# Side-chain edits in a minibinder against ribosomal processing cysteine protease Prp

This site on ribosomal processing cysteine protease Prp poses a problem of mixed chemistry. Its largely helical surface places aliphatic and aromatic side chains among amides, hydroxyls and carboxylates. A binder must cover the nonpolar patches while leaving polar groups with either a partner or access to water.

Target sequence: MIRVTVLVDSEQHYAGIQMLGHAGLSDDHQEGQELVCAAVSALTFNMTNSVEQFTEDSFEVDQEEKSGAFHFRFTSNISSGSQLLMNSLVLGLQDIEEEYGEPYIKIRFKEV

Starting binder, with 91 residues and three helices: DDEDDEEEEEEYRRLLRELKEVQRAVNKENAELARESGEDMEDVIRAQAKEEQKFVLDVLREARESGKSAIDVLKVLIEHYKEILAALKSQ

Co-folded model of the target and the binder:
Amino acid sequence: MIRVTVLVDSEQHYAGIQMLGHAGLSDDHQEGQELVCAAVSALTFNMTNSVEQFTEDSFEVDQEEKSGAFHFRFTSNISSGSQLLMNSLVLGLQDIEEEYGEPYIKIRFKEV
Amino acid sequence: DDEDDEEEEEEYRRLLRELKEVQRAVNKENAELARESGEDMEDVIRAQAKEEQKFVLDVLREARESGKSAIDVLKVLIEHYKEILAALKSQ
Repeated sequence: MIRVTVLVDSEQHYAGIQMLGHAGLSDDHQEGQELVCAAVSALTFNMTNSVEQFTEDSFEVDQEEKSGAFHFRFTSNISSGSQLLMNSLVLGLQDIEEEYGEPYIKIRFKEV
Repeated sequence: DDEDDEEEEEEYRRLLRELKEVQRAVNKENAELARESGEDMEDVIRAQAKEEQKFVLDVLREARESGKSAIDVLKVLIEHYKEILAALKSQ
């Protein structure tokens, strides 16, 4: 199961995202879990790369391949472009959660 | 068995790195073209994010129905972005 925590700041912007369990093929796997992991990774990389290429915003990213841990957070003002990218990512993850359910992915929101 | 799992895991991780790299290249070219054309960057971001999300989710659904592996999915995604990159560079 992929565990996602979306960080929400005092302005109600998505200021970061944390993920655990999107590592892929390493375990006693749920059927189709690796497929969900690949899709989540694709959406997450696209968000990160888009922030880097389309905006001037600063961020920190930390990824551990073995555990599948992923931590992303803005360290500067969050531009409207970055807000769009984060909103899009969260909507895509919510679509996956709605279609595949808790055995595969669970999303929670945490105020920071 | 364990040895085959390790080889698949290394291949999966290699494909993830390749996917991230080709996506970065596509996003870089799109951003440069948008700046050169004077397009509203927010409109470009909105359109690209929506299109990429739809494609990824469609690939996931198809793979689940057809019994494709995660490695097959990553290869499909990588080829998709390579085709986009080639088109962007050729105009």

All structures and binding effects described here are computed predictions, not measurements. Each mutant carries edits to the binder and is compared with the baseline, the best design up to that point.

## Mutant 1

The helix 1 edits p.Tyr12Leu/p.Gln23Tyr give a large predicted loss. Binder Tyr12 rests against target Gly24 and Leu25 and hydrogen-bonds to the Ala38 backbone, whereas leucine only grazes target Glu34. Tyrosine at 23 keeps glutamine's neighbours but loses its hydrogen bond to the target Ala42 backbone. Either edit could be responsible.

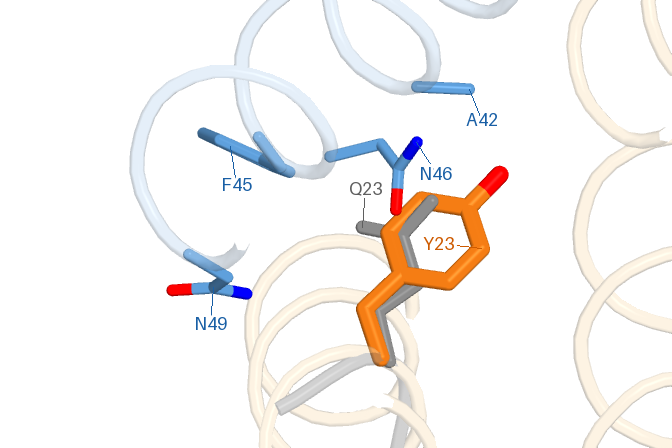
The p.Gln23Tyr edit, old side chain gray and new orange, with target Ala42, Phe45, Asn46 and Asn49 in blue. These views use one predicted model apiece and draw its polar contacts as dashes; the text counts only contacts that most of the models share.

## Mutant 2

With p.Ala63Lys/p.Ala70Glu, the predicted loss is large. Both binder alanines sit against target Leu35. Lysine hardly touches it, and the new glutamate lies near target Glu34. Poorer nonpolar packing and repulsion between carboxylates are plausible causes.

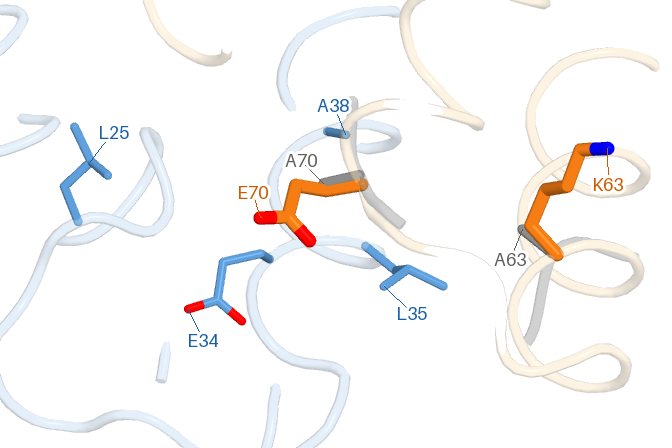
The p.Ala63Lys/p.Ala70Glu edits beside target Leu25, Glu34, Leu35 and Ala38.

## Mutant 3

Combining p.Glu9Gln/p.Ile45His brings a large predicted loss. Binder position 9 is peripheral before and after. In helix 2, Ile45 meets target Phe54, Gly81 and Leu85, while histidine retains only Phe54. Its rigid, polar ring may fit this nonpolar patch poorly.

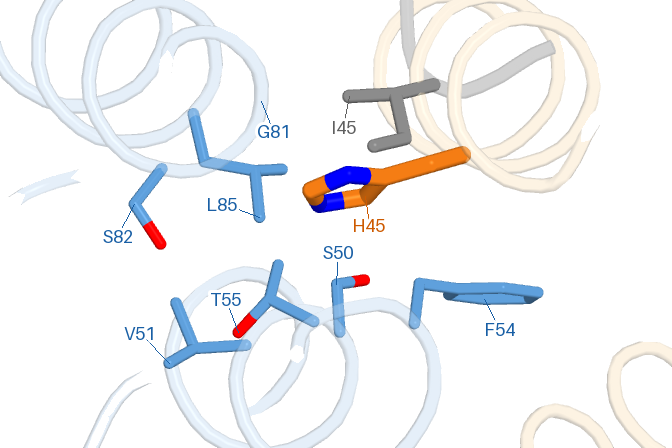
The p.Ile45His edit among target Phe54, Gly81 and Leu85.

## Mutant 4

The pair p.Lys20Ser/p.Val56Ile is predicted to be neutral and is not kept. Binder residue 20 still touches target Phe45 and bonds to Asn49 through its own backbone, which requires no lysine. At 56, isoleucine preserves valine's branched, nonpolar contact with target Ala39, Ala42 and Leu43.

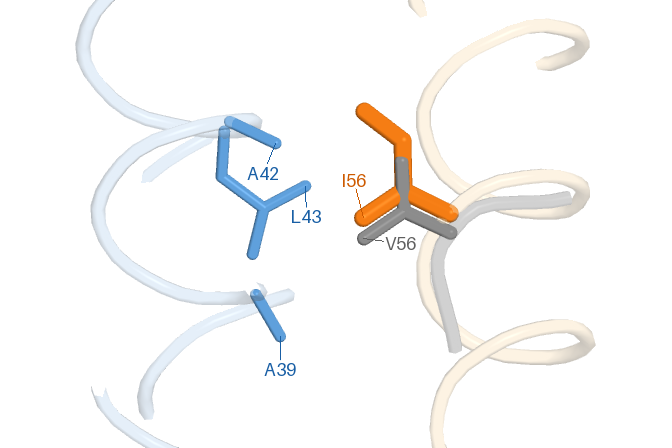
The p.Val56Ile edit facing target Ala39, Ala42 and Leu43.

## Mutant 5

For p.Tyr12Glu/p.Arg24Met, the result is a predicted loss. Glutamate at 12 merely brushes target Gly24, giving up the tyrosine's packing and hydrogen bond. Methionine at 24 lies against target Asn49 and Gln53 but cannot replace arginine's salt bridge to Glu52. The two effects cannot be separated here.

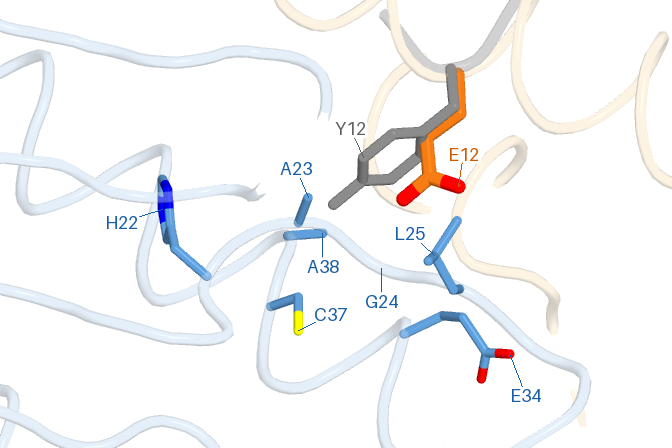
The p.Tyr12Glu edit near target Gly24, Leu25, Glu34 and Ala38.

## Mutant 6

Introducing p.Lys28Asp/p.Leu74Ser produces a large predicted loss. Aspartate hydrogen-bonds to target Gln53, which lysine simply touches. In helix 3, serine gives up most of leucine's contact with target Ala38, and elsewhere binder Gln23 and Asn27 lose contacts with target Asn46. A hydroxyl facing a nonpolar surface may contribute to the cost.

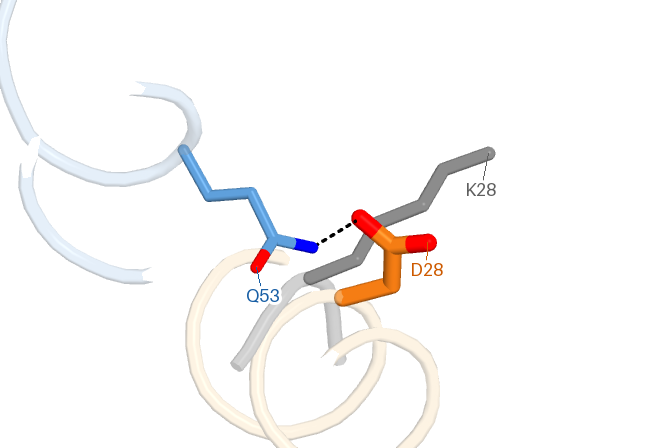
The p.Lys28Asp edit beside target Gln53.

## Mutant 7

The edits p.Val56Gly/p.Leu77Gln lead to a large predicted loss. Glycine abandons valine's contacts with target Ala39, Ala42 and Leu43 and, being flexible, may also weaken helix 2. Binder position 77 scarcely reaches the target in either form, so any cost of glutamine may arise within the binder's fold.

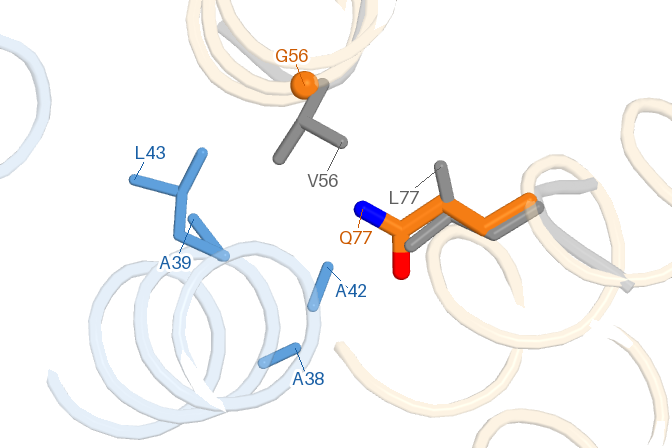
The p.Val56Gly/p.Leu77Gln edits with target Ala38, Ala39, Ala42 and Leu43.

## Mutant 8

Pairing p.Glu42Ser/p.Leu74Asp yields a predicted loss. Binder residue 42 largely withdraws from target Leu84, and residue 74 from target Ala38. As in mutant 6, a polar group at 74 may be poorly accommodated, although neither mutant isolates that position.

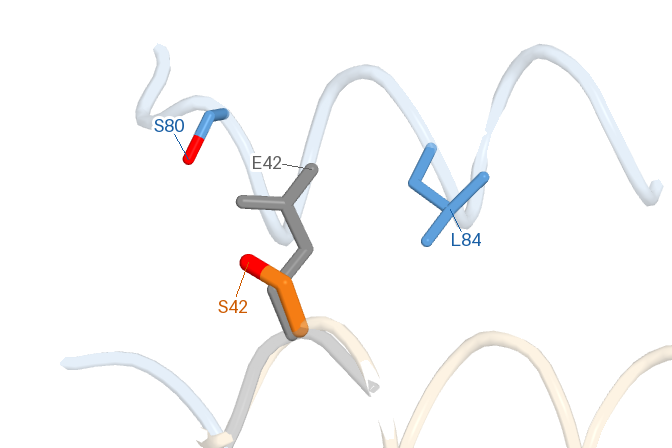
The p.Glu42Ser edit near target Ser80 and Leu84.

## Mutant 9

The helix 2 edits p.Val44Leu/p.Gln48Leu are predicted to be neutral and are set aside. Both original residues touch target Phe54. Leucine keeps that contact at 48 but mostly loses it at 44, suggesting some latitude around this ring.

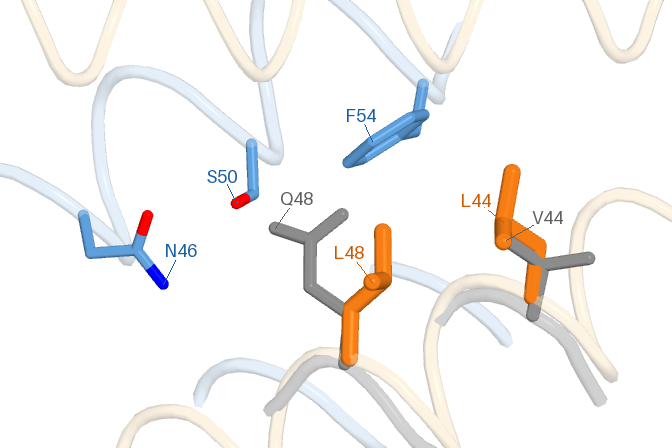
The p.Val44Leu/p.Gln48Leu edits near target Asn46, Ser50 and Phe54.

## Mutant 10

Little change is predicted for p.Arg24Tyr/p.Ile45Ser, so the baseline holds. Tyrosine trades the salt bridge for hydrogen bonds to target Glu52 and Gln53. Serine at 45, like histidine earlier, reaches only target Phe54. Histidine's bulk may therefore matter more than its missing contacts, or tyrosine may offset a cost here.

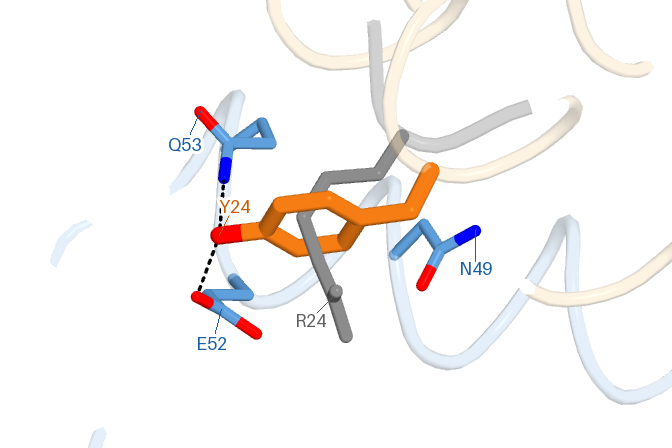
The p.Arg24Tyr edit with target Asn49, Glu52 and Gln53.

## Mutant 11

With p.Arg46His/p.Leu74Ala, predicted binding is essentially unchanged, and the baseline stays. Histidine keeps little of arginine's contact with target Leu84. Alanine at 74 leaves target Ala38, which binder Val73 now touches. This suggests that polarity at 74 is more troublesome than reduced size.

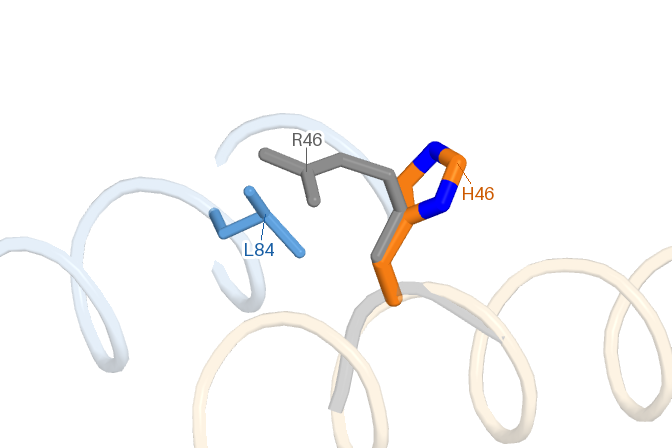
The p.Arg46His edit beside target Leu84.

## Mutant 12

The prediction for p.Tyr12Phe/p.Gln48Ser is neutral, and neither edit is retained. Phenylalanine lacks the hydroxyl for bonding to target Ala38 and makes only glancing contacts, while serine at 48 has no lasting target partner. Given the losses accompanying leucine and glutamate, an aromatic ring at 12 may be useful, though the contacts do not show why.

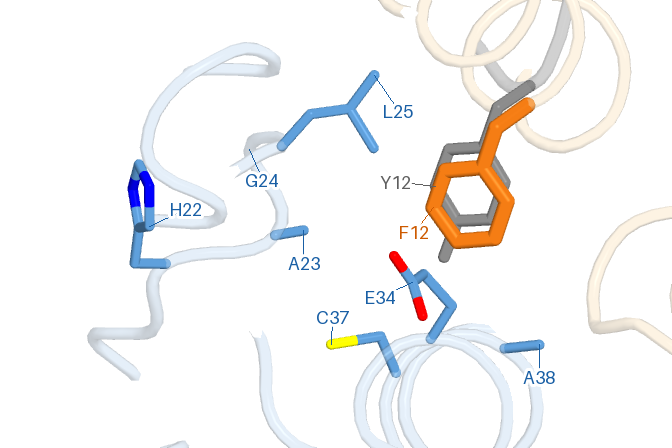
The p.Tyr12Phe edit among target Ala23, Glu34, Cys37 and Ala38.

## Mutant 13

Together, p.Arg24Tyr/p.Met41Trp cause a large predicted loss. Tyrosine bonds to target Gln53 but this time not to Glu52. Tryptophan takes methionine's place against target Phe54, which loses contact with binder Val44. Since mutant 10 tolerates Tyr24, crowding by the indole is the likelier explanation, though unproven.

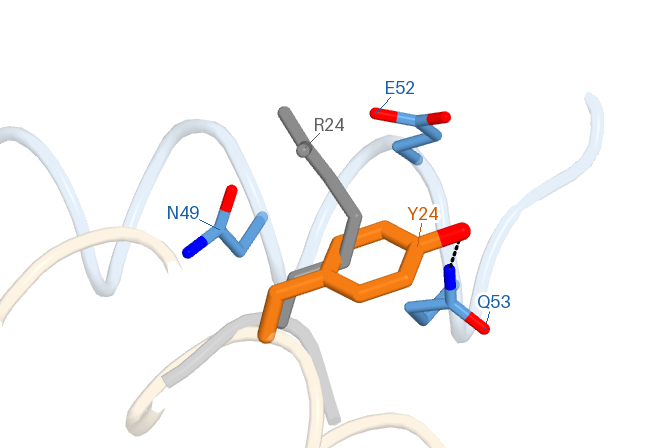
The p.Arg24Tyr edit facing target Asn49, Glu52 and Gln53.

## Mutant 14

The combination p.Glu8Arg/p.Gln23Met leaves predicted binding about level and is not adopted. Where glutamate only skims target Leu25, arginine lies against it and forms a salt bridge with target Glu34. Methionine keeps glutamine's neighbours without the bond to target Ala42. These effects may cancel, or both may be small.

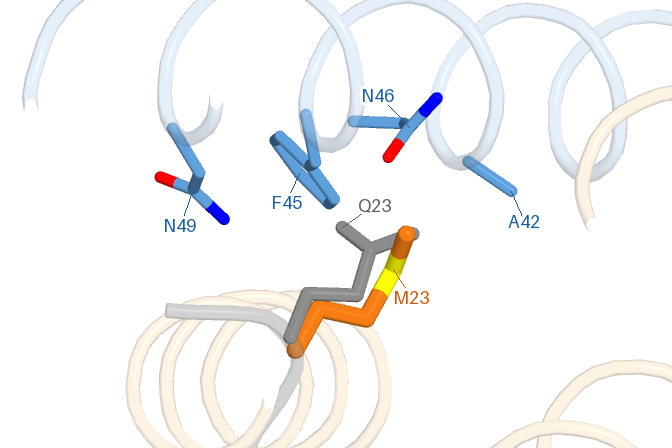
The p.Gln23Met edit beside target Ala42, Phe45 and Asn46.

## Mutant 15

The helix 1 edits p.Arg13Phe/p.Asn27Ala give a predicted gain, and both enter the baseline. Phenylalanine keeps arginine's contact with target Glu65 and adds Gly24. Alanine gives up hydrogen bonds to target Asn46 and Ser50 and rests against Asn49 and Gln53, while binder Gln48 becomes the partner of target Ser50. Added aromatic packing and alanine's preference for helices could each contribute.

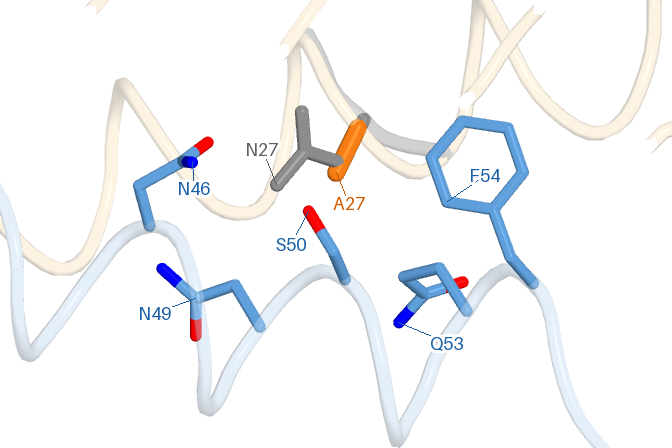
The p.Asn27Ala edit near target Asn46, Asn49, Ser50 and Gln53.

## Mutant 16

Against this baseline, p.Ile45Val/p.Ala63Ile shows a large predicted loss. Valine still meets target Phe54 and Leu85, but isoleucine at 63 makes less contact with target Leu35 than alanine does. The bond from binder Gln48 to target Ser50 also disappears. As with lysine earlier, position 63 may lack room for a larger side chain.

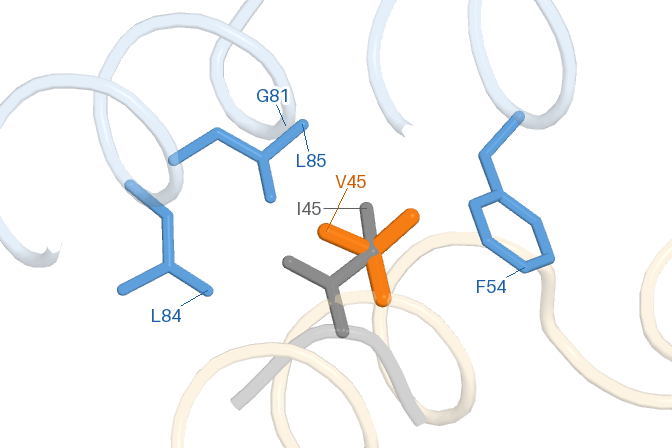
The p.Ile45Val edit among target Phe54, Gly81, Leu84 and Leu85.

## Mutant 17

For p.Leu16Tyr/p.Ala27Glu, a large loss is predicted. Tyrosine presses against target Ala23, Ser41 and Phe45, which leucine only grazes. Glutamate adds a hydrogen bond to target Asn46 and contact with Phe54, while binder Gln48 loses its bond to target Ser50. The contacts alone do not explain the result; crowding or a partly buried charge might.

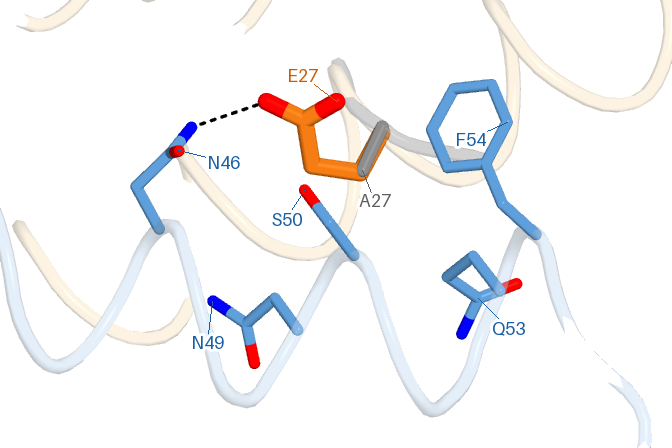
The p.Ala27Glu edit with target Asn46, Asn49, Gln53 and Phe54.

## Mutant 18

Introducing p.Lys20Ser/p.Ala31His has no appreciable predicted effect, and the baseline stands. Serine adds a side-chain hydrogen bond to target Asn49. Histidine keeps alanine's contact with target Phe54 and bonds to the target Gln53 backbone as binder Arg35 lets go of it, perhaps an even exchange.

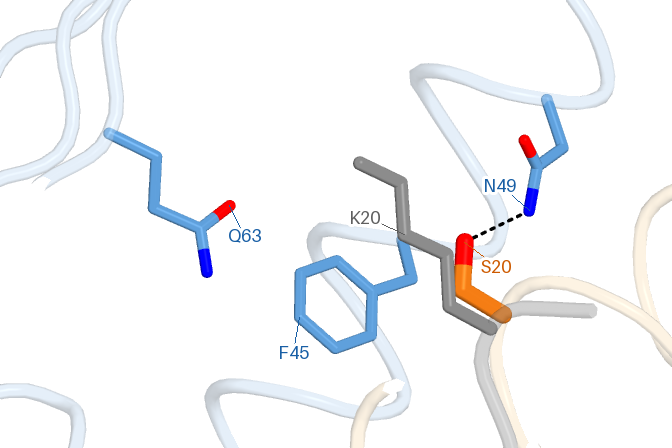
The p.Lys20Ser edit near target Phe45, Asn49 and Gln63.

## Mutant 19

In helix 2, p.Glu42Asp/p.Gln53Arg brings a predicted gain, and both edits are kept. Aspartate preserves glutamate's contacts with target Ser80 and Leu84 and adds a hydrogen bond to the Gly81 backbone, at a helix start where a carboxylate is generally welcome. Arginine retains glutamine's bond to target Ser88 and contacts with Leu43 and Gly92, and its longer chain also reaches Leu91. Binder Gln23 and Tyr81 both gain bonds to target Asn46. Neither edit can be credited alone.

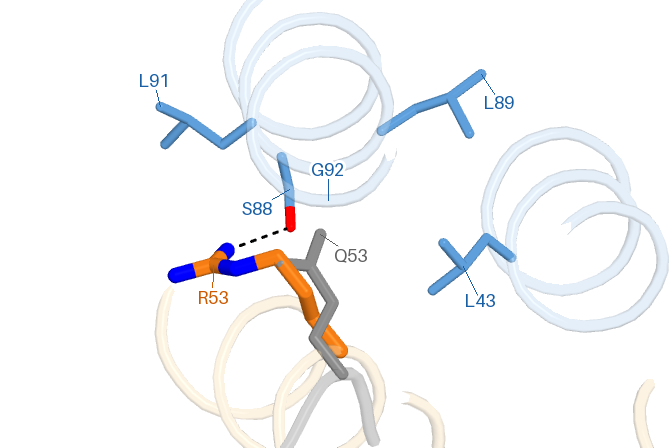
The p.Gln53Arg edit beside target Leu43, Ser88, Leu91 and Gly92.

## The resulting design

The best predicted design is mutant 19, which differs from the start by p.Arg13Phe/p.Asn27Ala/p.Glu42Asp/p.Gln53Arg. Its interface is modelled with confidence.

Final binder: DDEDDEEEEEEYFRLLRELKEVQRAVAKENAELARESGEDMDDVIRAQAKEERKFVLDVLREARESGKSAIDVLKVLIEHYKEILAALKSQ

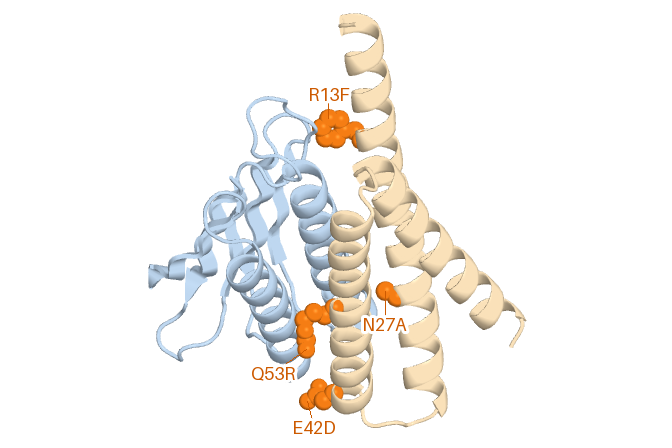
The whole final complex, target pale blue and binder pale orange, with side chains that differ from the start as orange spheres.

## What this target wants from a binder

The predictions favor a nonpolar face on binder helix 2. Ile45 covers target Phe54 and Leu85, and valine or isoleucine at 56 covers target Ala39, Ala42 and Leu43. Binder Leu57 and Leu60, never varied, extend this face to target Ile96. Alanines at 63 and 70 appear to suit target Glu34 and Leu35, with leucine or alanine at 74.

On helix 1, the favored pattern is aromatic rings at 12 and 13 near the target Gly24 loop, and alanine at 27. Binder Gln23, Asp42, Gln48, Arg53 and Tyr81 supply hydrogen bonds, while arginines at 17, 24 and 61 pair with target Glu65, Glu52 and Glu99.

Predicted losses accompany bulkier residues at 16, 41 and 63, histidine at 45, glycine at 56, polar groups at 74, and glutamate at 12, 27 or 70. Because all edits come in pairs, these preferences remain inferences. Overall, the predictions favor side chains whose size and polarity fit their surroundings over those that merely add contacts.